# Substitutions in an antibody Fv against UPF0235 protein NCTC13294_02242

The target is the *Cardiobacterium* UPF0235 protein NCTC13294_02242: MAAAHWQADTLILAVKITARASRDQYQGIHDDRHKIAITTAPEDGKANAYLCRWLAEQFGVSKRAVNVQSGERSPLKILAITAPQKLPADWQLPAQP

The starting Fv, with its heavy (HC) and light (LC) chains each numbered sequentially, is: VH: QVQLQESGPGLVKPSETLSLTCTVSGFSVSDYALHWVRQAPGKGLEWLGVILVTGRTYYNTPFTSRLTISVDTSKNQFSLKLSSVTAADTAVYYCARFALNDPQHWGQGTLVTVSS VL: EIVLTQSPDFQSVTPKEKVTITCRASQSVDDELHWYQQKPDQSPKLLIKHASTLESGIPSRFSGSGSGTDFTLTINSLEAEDAATYYCQQSEGPIFTFGQGTKLEIK

The predicted pose of the binder on its target:
Amino acid sequence: MAAAHWQADTLILAVKITARASRDQYQGIHDDRHKIAITTAPEDGKANAYLCRWLAEQFGVSKRAVNVQSGERSPLKILAITAPQKLPADWQLPAQP
Amino acid sequence: QVQLQESGPGLVKPSETLSLTCTVSGFSVSDYALHWVRQAPGKGLEWLGVILVTGRTYYNTPFTSRLTISVDTSKNQFSLKLSSVTAADTAVYYCARFALNDPQHWGQGTLVTVSS
Amino acid sequence: EIVLTQSPDFQSVTPKEKVTITCRASQSVDDELHWYQQKPDQSPKLLIKHASTLESGIPSRFSGSGSGTDFTLTINSLEAEDAATYYCQQSEGPIFTFGQGTKLEIK
């Protein structure tokens, strides 16, 4: 699967998470995934909730618009972002459908 | 510096189409959802619609048959067309970028009067 | 469609008083409720985002509270420059709505 693609107005994003980082940070594309560092501990619901909130901020949407589609217990996750209000410019996201 | 500026005719005849353009600088129209809001004289704010980064549009229910929002990425502009206007469509029209985790930016607004 | 109903529509207030404006949503918007100030002949200005977060540059006498359906904007110790119309606005989905507005006048 590509690092990101559109399903109608929903952006499907493949990510790789690094937990316990010193700061929250987008780290670019590595191995066909968007690499993201977050400050929270791994392996509980806190990491997924924190990631969804952080992504919602980057894409200008409510927290409810960001959902983990797969990889809830894995650093390799697929997220869906519904109707983004913005696209972060440096993320090399696919062109609109 | 982010700026949005509305332009277009200030006077439109009843039954014709109101057409406005928002010229954007300091960001790309392809990176943000872009909104139109209006305010009739002495009345409250009325959200009209949005064009998302995908080009998908959502319109306020009373306007779904009359309103078109479109984008021209080559000119860094987006536009509003409102067909079949009446005096009730007389308002100040604003274009805006709402992406609430970034600073909001509004145009200065442009008055459009619908009159014979 | 999410309808936002503000109360009151109009209030005449004395400087230094505490002012409270409410906004009720027809269904839950979680914390996606924002407050704006608009002075005559000006574009609206964001005061409070996400129910309670003060926007940069806004005086600390403004505060917001609430979640779900019931929200409040508070002005502690009103100043003359606060005479304006105030709007709530929701962004829970791609379709936004505004409340009808609350006009504050100084007397």

All structures and effects on binding described here are computed, not measured.

## HC D102→G

The short version for HC D102→G: likely no change in binding. In the starting design, the first parent, this CDR-H3 aspartate lies against target K86 and forms a salt bridge with it. Glycine keeps no stable contact, so the contacts do not explain why it is tolerated. The parent stays.

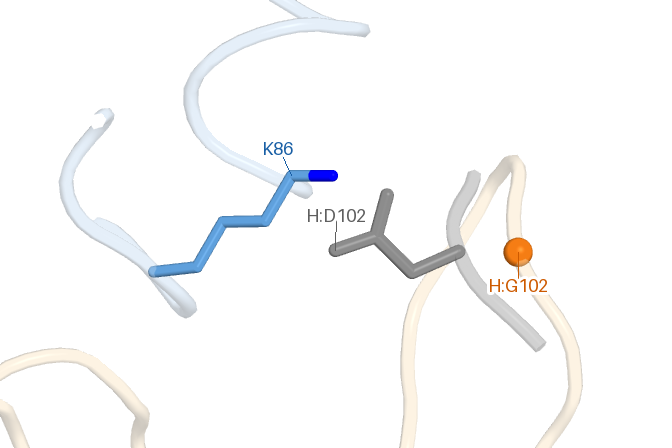
HC D102→G beside target K86, with the old side chain in gray, the new one in orange and the target in blue. In every panel, a dashed line is a polar contact in that particular model; only those that persist from model to model count as bonds in the text.

## HC D31→L

In this binder, HC D31→L is predicted to boost binding greatly. Both residues make a backbone-to-backbone hydrogen bond from CDR-H1 to target L87, but leucine also rests against target A89. This nonpolar patch probably suits a hydrophobic side chain better than a carboxylate, which is costly to remove from water. The mutant becomes the parent.

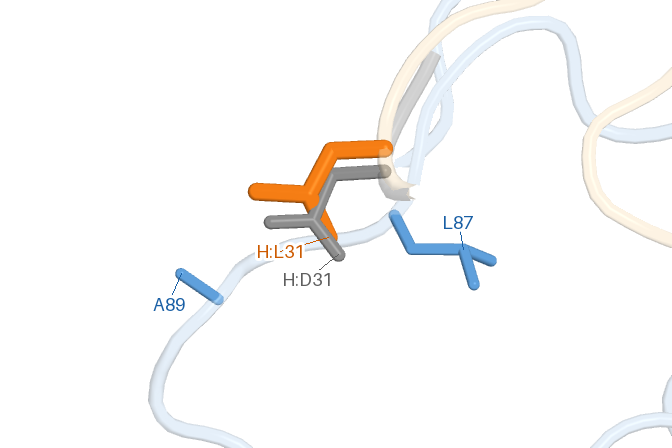
HC D31→L with target L87 and A89.

## HC A99→L

Applied to the parent, HC A99→L is modelled as binding-neutral. Alanine in CDR-H3 only grazes target Q85 and K86. Leucine packs against K86, but HC D102 stops doing so, which suggests that one contact simply replaces another. Alanine is retained.

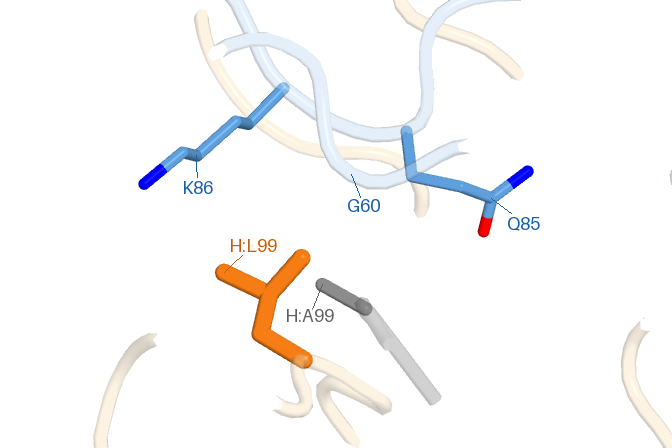
HC A99→L near target G60, Q85 and K86.

## HC L31→E

For HC L31→E, the likely result is worse binding. Glutamate preserves the backbone bond to target L87 but gives up the contact with target A89. Both acids tried here rank below leucine, supporting the inference that nonpolar character matters more than reach. Leucine stays.

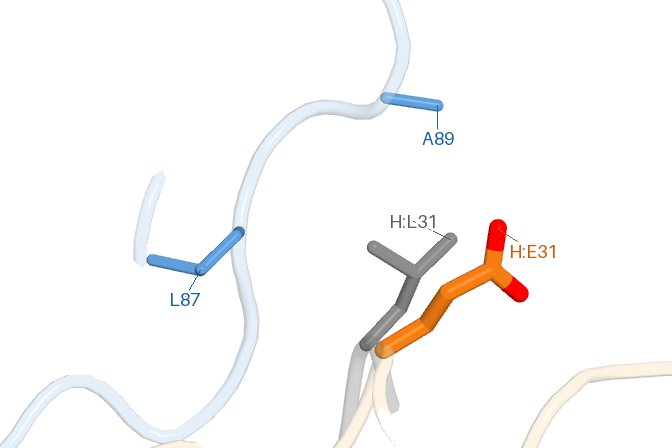
HC L31→E with target L87 and A89.

## HC Y58→K

In this Fv, HC Y58→K boosts predicted binding. The CDR-H2 tyrosine donates a hydrogen bond to target D9, whereas lysine forms a salt bridge with it. Its neighbours engage too: HC T54 gains a hydrogen bond to D9, and HC R56 gains a salt bridge to D9 and contact with target A8. The benefit may come from this whole polar network around the carboxylate. The substitution is carried forward.

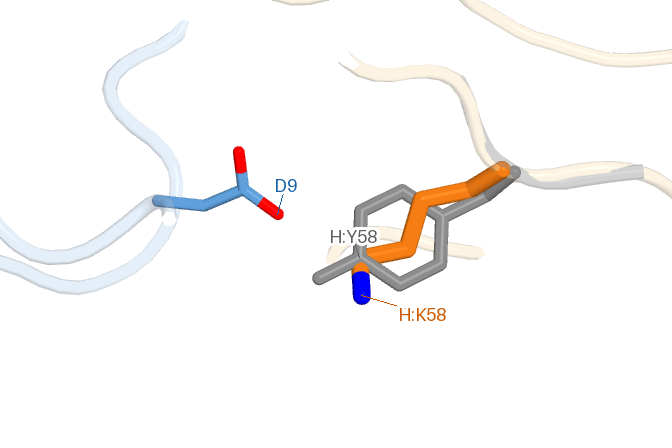
HC Y58→K beside target D9.

## HC L52→F

Applied to the new parent, HC L52→F is expected to disfavor binding. Phenylalanine in CDR-H2 touches target D9 and A83 as leucine does, but HC K58 loses its salt bridge to D9 and LC P94 loses contact with A83. The rigid ring may crowd its neighbours, although the lost contacts need not be the cause. Leucine is kept.

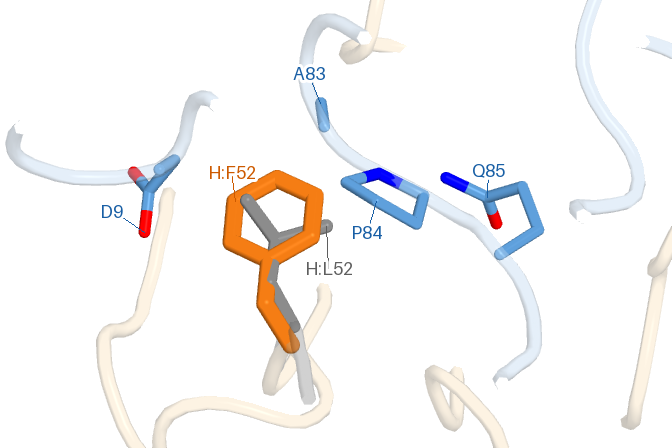
HC L52→F among target D9, A83, P84 and Q85.

## HC R56→H

The short version for HC R56→H: binding is likely unchanged. Arginine in CDR-H2 lies against target A8 and D9 and pairs with the charge of D9. Histidine still touches D9 and hydrogen-bonds to it, while the HC K58 salt bridge disappears. The hydrogen bond may partly compensate. The parent is unchanged.

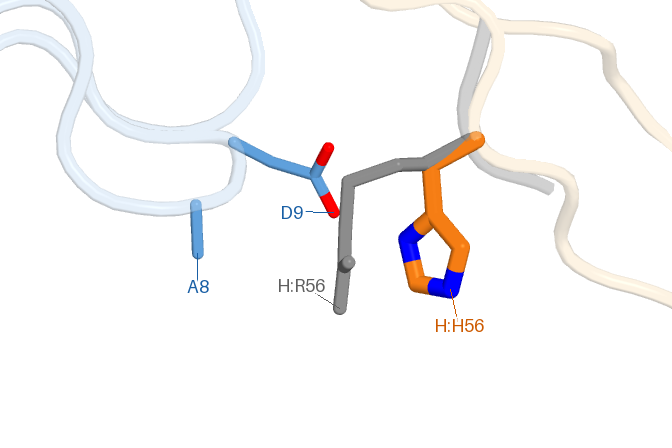
HC R56→H with target A8 and D9.

## HC R56→G

In this binder, HC R56→G does not appreciably alter predicted binding. Glycine hardly reaches target D9, though HC T54 now packs against that residue. The HC K58 salt bridge and the LC P94 contact with target A83 are both lost, so those same losses cannot alone explain HC L52→F. Arginine appears dispensable but remains in the parent.

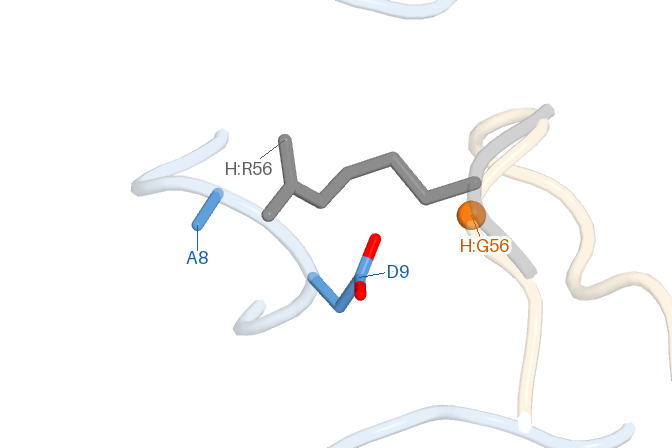
HC R56→G with target A8 and D9.

## HC L52→M

Made in the parent, HC L52→M is computed to be binding-neutral. Methionine keeps the contact with target A83 but not with target D9, and LC P94 no longer touches A83. A flexible aliphatic chain seems to fit here more readily than an aromatic ring. The mutant is not adopted.

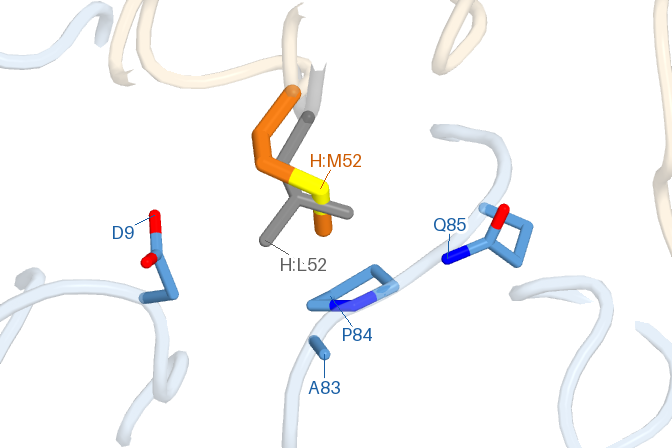
HC L52→M among target D9, A83, P84 and Q85.

## HC V53→R

For HC V53→R, the prediction is far worse binding. Valine in CDR-H2 nestles against target W6 and L87. The mutant cannot be placed reliably on the target, so its contacts are unknown. A long, charged side chain is plausibly a poor match for this hydrophobic spot. Valine stays.

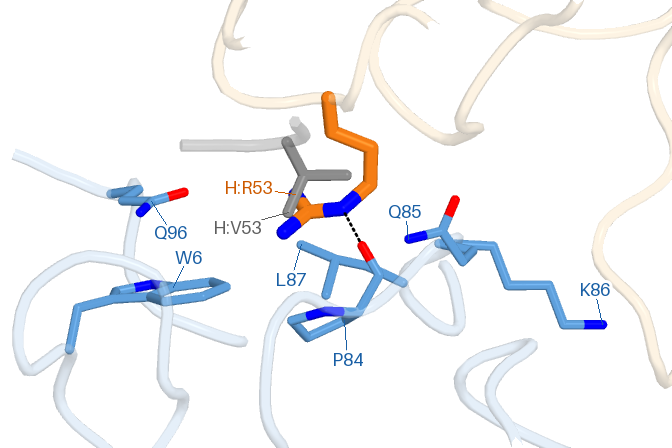
HC V53→R with nearby target residues, including W6 and L87.

## HC D102→Q

In this Fv, HC D102→Q reduces predicted binding. Glutamine still lies against target K86, but replaces the salt bridge with a hydrogen bond and adds another to the backbone of target E57. HC A99 loses contact with K86, and HC L52 and LC P94 both lose target A83. The new bonds apparently fail to offset these losses, though glycine's neutrality in the starting design argues against a strict need for charge. Aspartate is retained.

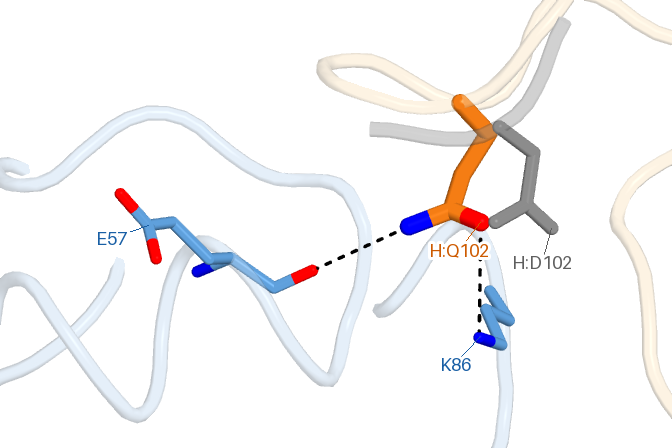
HC D102→Q with target E57 and K86.

## HC T54→M

Applied to the parent, HC T54→M is predicted to be binding-neutral. Both residues contact target W6 and P97 from CDR-H2, but methionine packs against target D9 where threonine hydrogen-bonds to it. Elsewhere, HC V53 gains contact with target K86, while target S62 gains packing from HC L100 and a hydrogen bond from LC E32. HC L52 loses target D9 and A83, and HC R56 loses its salt bridge. The changes seem to cancel, and threonine stays.

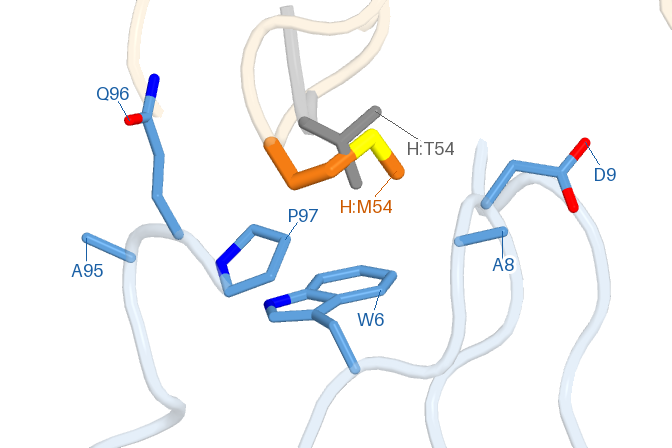
HC T54→M with nearby target residues, including W6, D9 and P97.

## HC D102→N

The short version for HC D102→N: likely worse binding. Asparagine has nearly the shape of aspartate, yet makes only a hydrogen bond to target K86, without the packing or salt bridge. Both amides thus fall below the acid. Charge may matter in this parent, but glycine was tolerated in an earlier one, and the contacts do not resolve that difference. The parent stands.

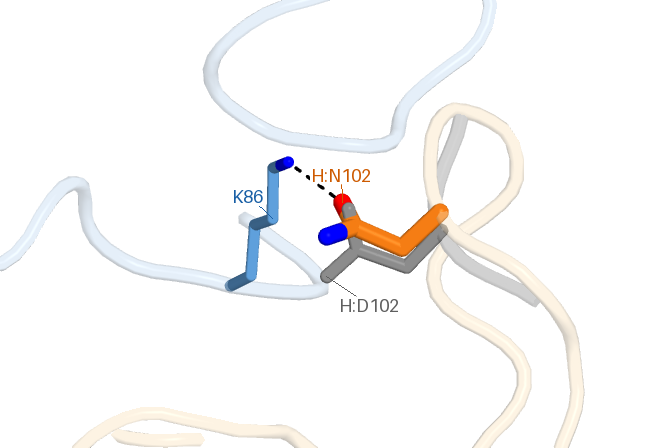
HC D102→N beside target K86.

## LC F96→Y

In this binder, LC F96→Y is not expected to alter binding. Either ring in CDR-L3 only brushes target Q85, so the added hydroxyl finds no stable target partner. HC L52 and LC P94 lose contact with target A83 at no evident cost. Phenylalanine is kept.

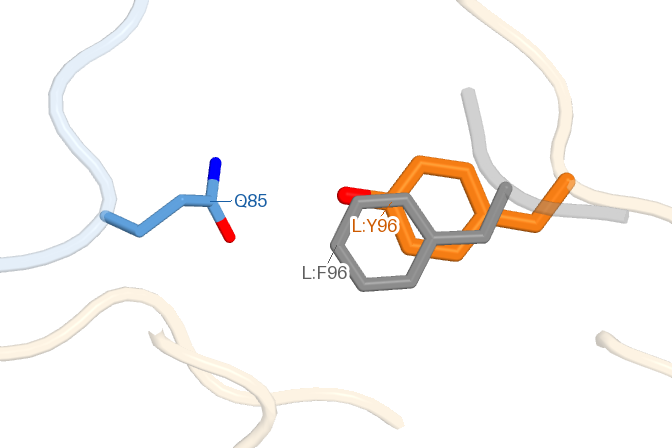
LC F96→Y near target Q85.

## LC S91→T

Introduced into the parent, LC S91→T is modelled as binding-neutral. Neither residue at this CDR-L3 position holds a lasting contact with the target, which probably explains why the extra methyl group matters little. Serine stays.

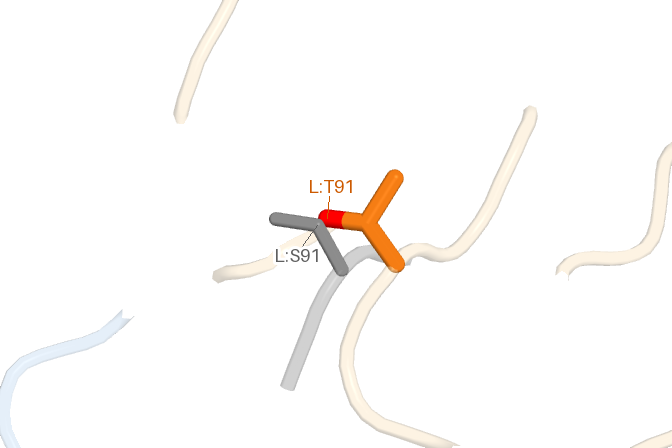
LC S91→T, with no target residue close enough to show.

## HC G55→K

For HC G55→K, binding is likely about the same. Glycine and lysine alike only skim target Q96 from CDR-H2, and the new charge finds no target partner. HC R56 loses contact with target A8, and LC P94 with target A83. The mutant is set aside.

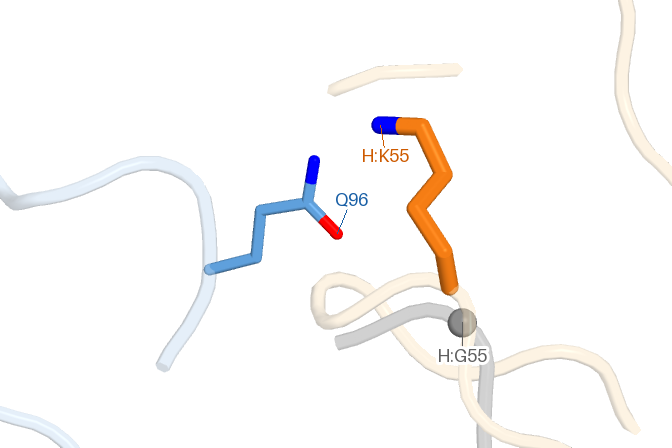
HC G55→K near target Q96.

## HC L100→N

In this Fv, HC L100→N is predicted to boost binding. Asparagine in CDR-H3 keeps leucine's packing against target G60 and V61 and adds a backbone-to-backbone hydrogen bond with G60, while HC L52 loses target A83. Since the bond involves main-chain atoms, the side chain probably helps indirectly, perhaps by letting the loop settle into a suitable shape. The mutant becomes the parent.

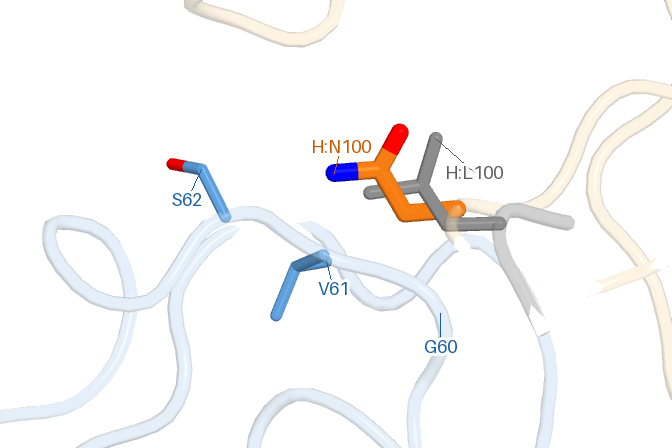
HC L100→N with target G60, V61 and S62.

## LC S28→F

Applied to this parent, LC S28→F is computed to be binding-neutral. Serine in CDR-L1 makes only glancing contact with target R64, and phenylalanine has no persistent target contact. LC D30 gains a salt bridge to target K63 without apparent benefit. Serine is retained.

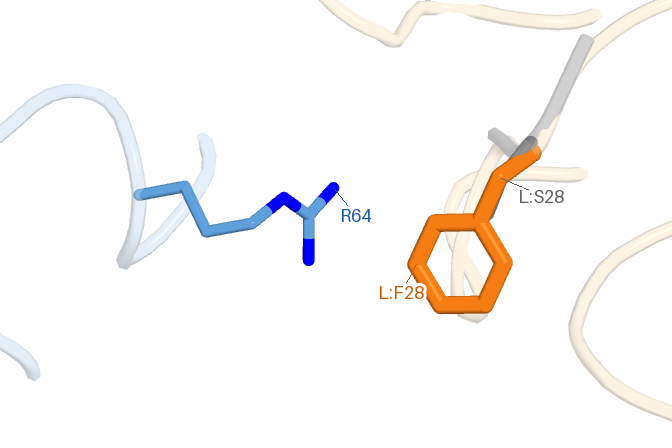
LC S28→F near target R64.

## HC D31→L, Y58→K and L100→N together

The best design carries these three substitutions and is predicted to bind far better than the start, with a confidently modelled interface: VH: QVQLQESGPGLVKPSETLSLTCTVSGFSVSLYALHWVRQAPGKGLEWLGVILVTGRTKYNTPFTSRLTISVDTSKNQFSLKLSSVTAADTAVYYCARFANNDPQHWGQGTLVTVSS VL: EIVLTQSPDFQSVTPKEKVTITCRASQSVDDELHWYQQKPDQSPKLLIKHASTLESGIPSRFSGSGSGTDFTLTINSLEAEDAATYYCQQSEGPIFTFGQGTKLEIK

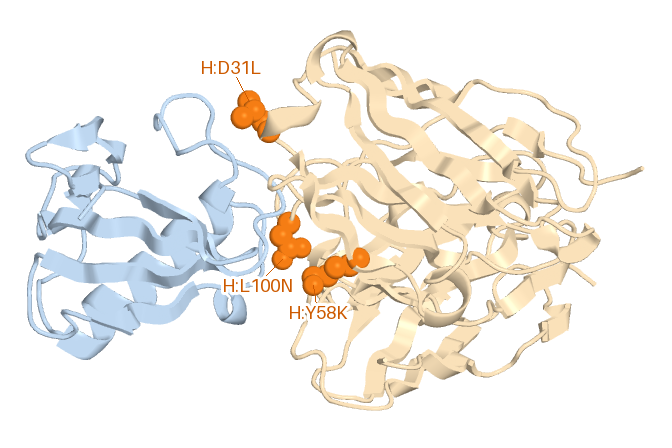
The whole complex, with the target in pale blue, the binder in pale orange and the substituted side chains as orange spheres.

The predictions favor an interface carried mainly by the heavy chain. CDR-H1 follows the target's Q85–L87 loop, with backbone bonds from HC L31 and A33, a hydrogen bond from HC H35 to Q85, and HC Y32 against K86. Nonpolar side chains are preferred at HC 31, where leucine meets target A89, and HC 53, where valine meets target W6 and L87.

Around target D9, the models favor lysine over tyrosine at HC 58 and an aliphatic residue at HC 52, while HC 54, 55 and 56 tolerate the replacements tried. In CDR-H3, they favor asparagine at HC 100 against target G60 and V61, and aspartate over either amide at HC 102 opposite target K86. LC D30 and E92 form salt bridges with target R64, but like HC 32, 33 and 35 they are never varied, so their importance is untested.

The predictions argue against acids at HC 31, phenylalanine at HC 52, amides at HC 102 and, most strongly, arginine at HC 53. The larger side chains tried at LC 28, 91 and 96, which scarcely reach the target, bring no predicted gain.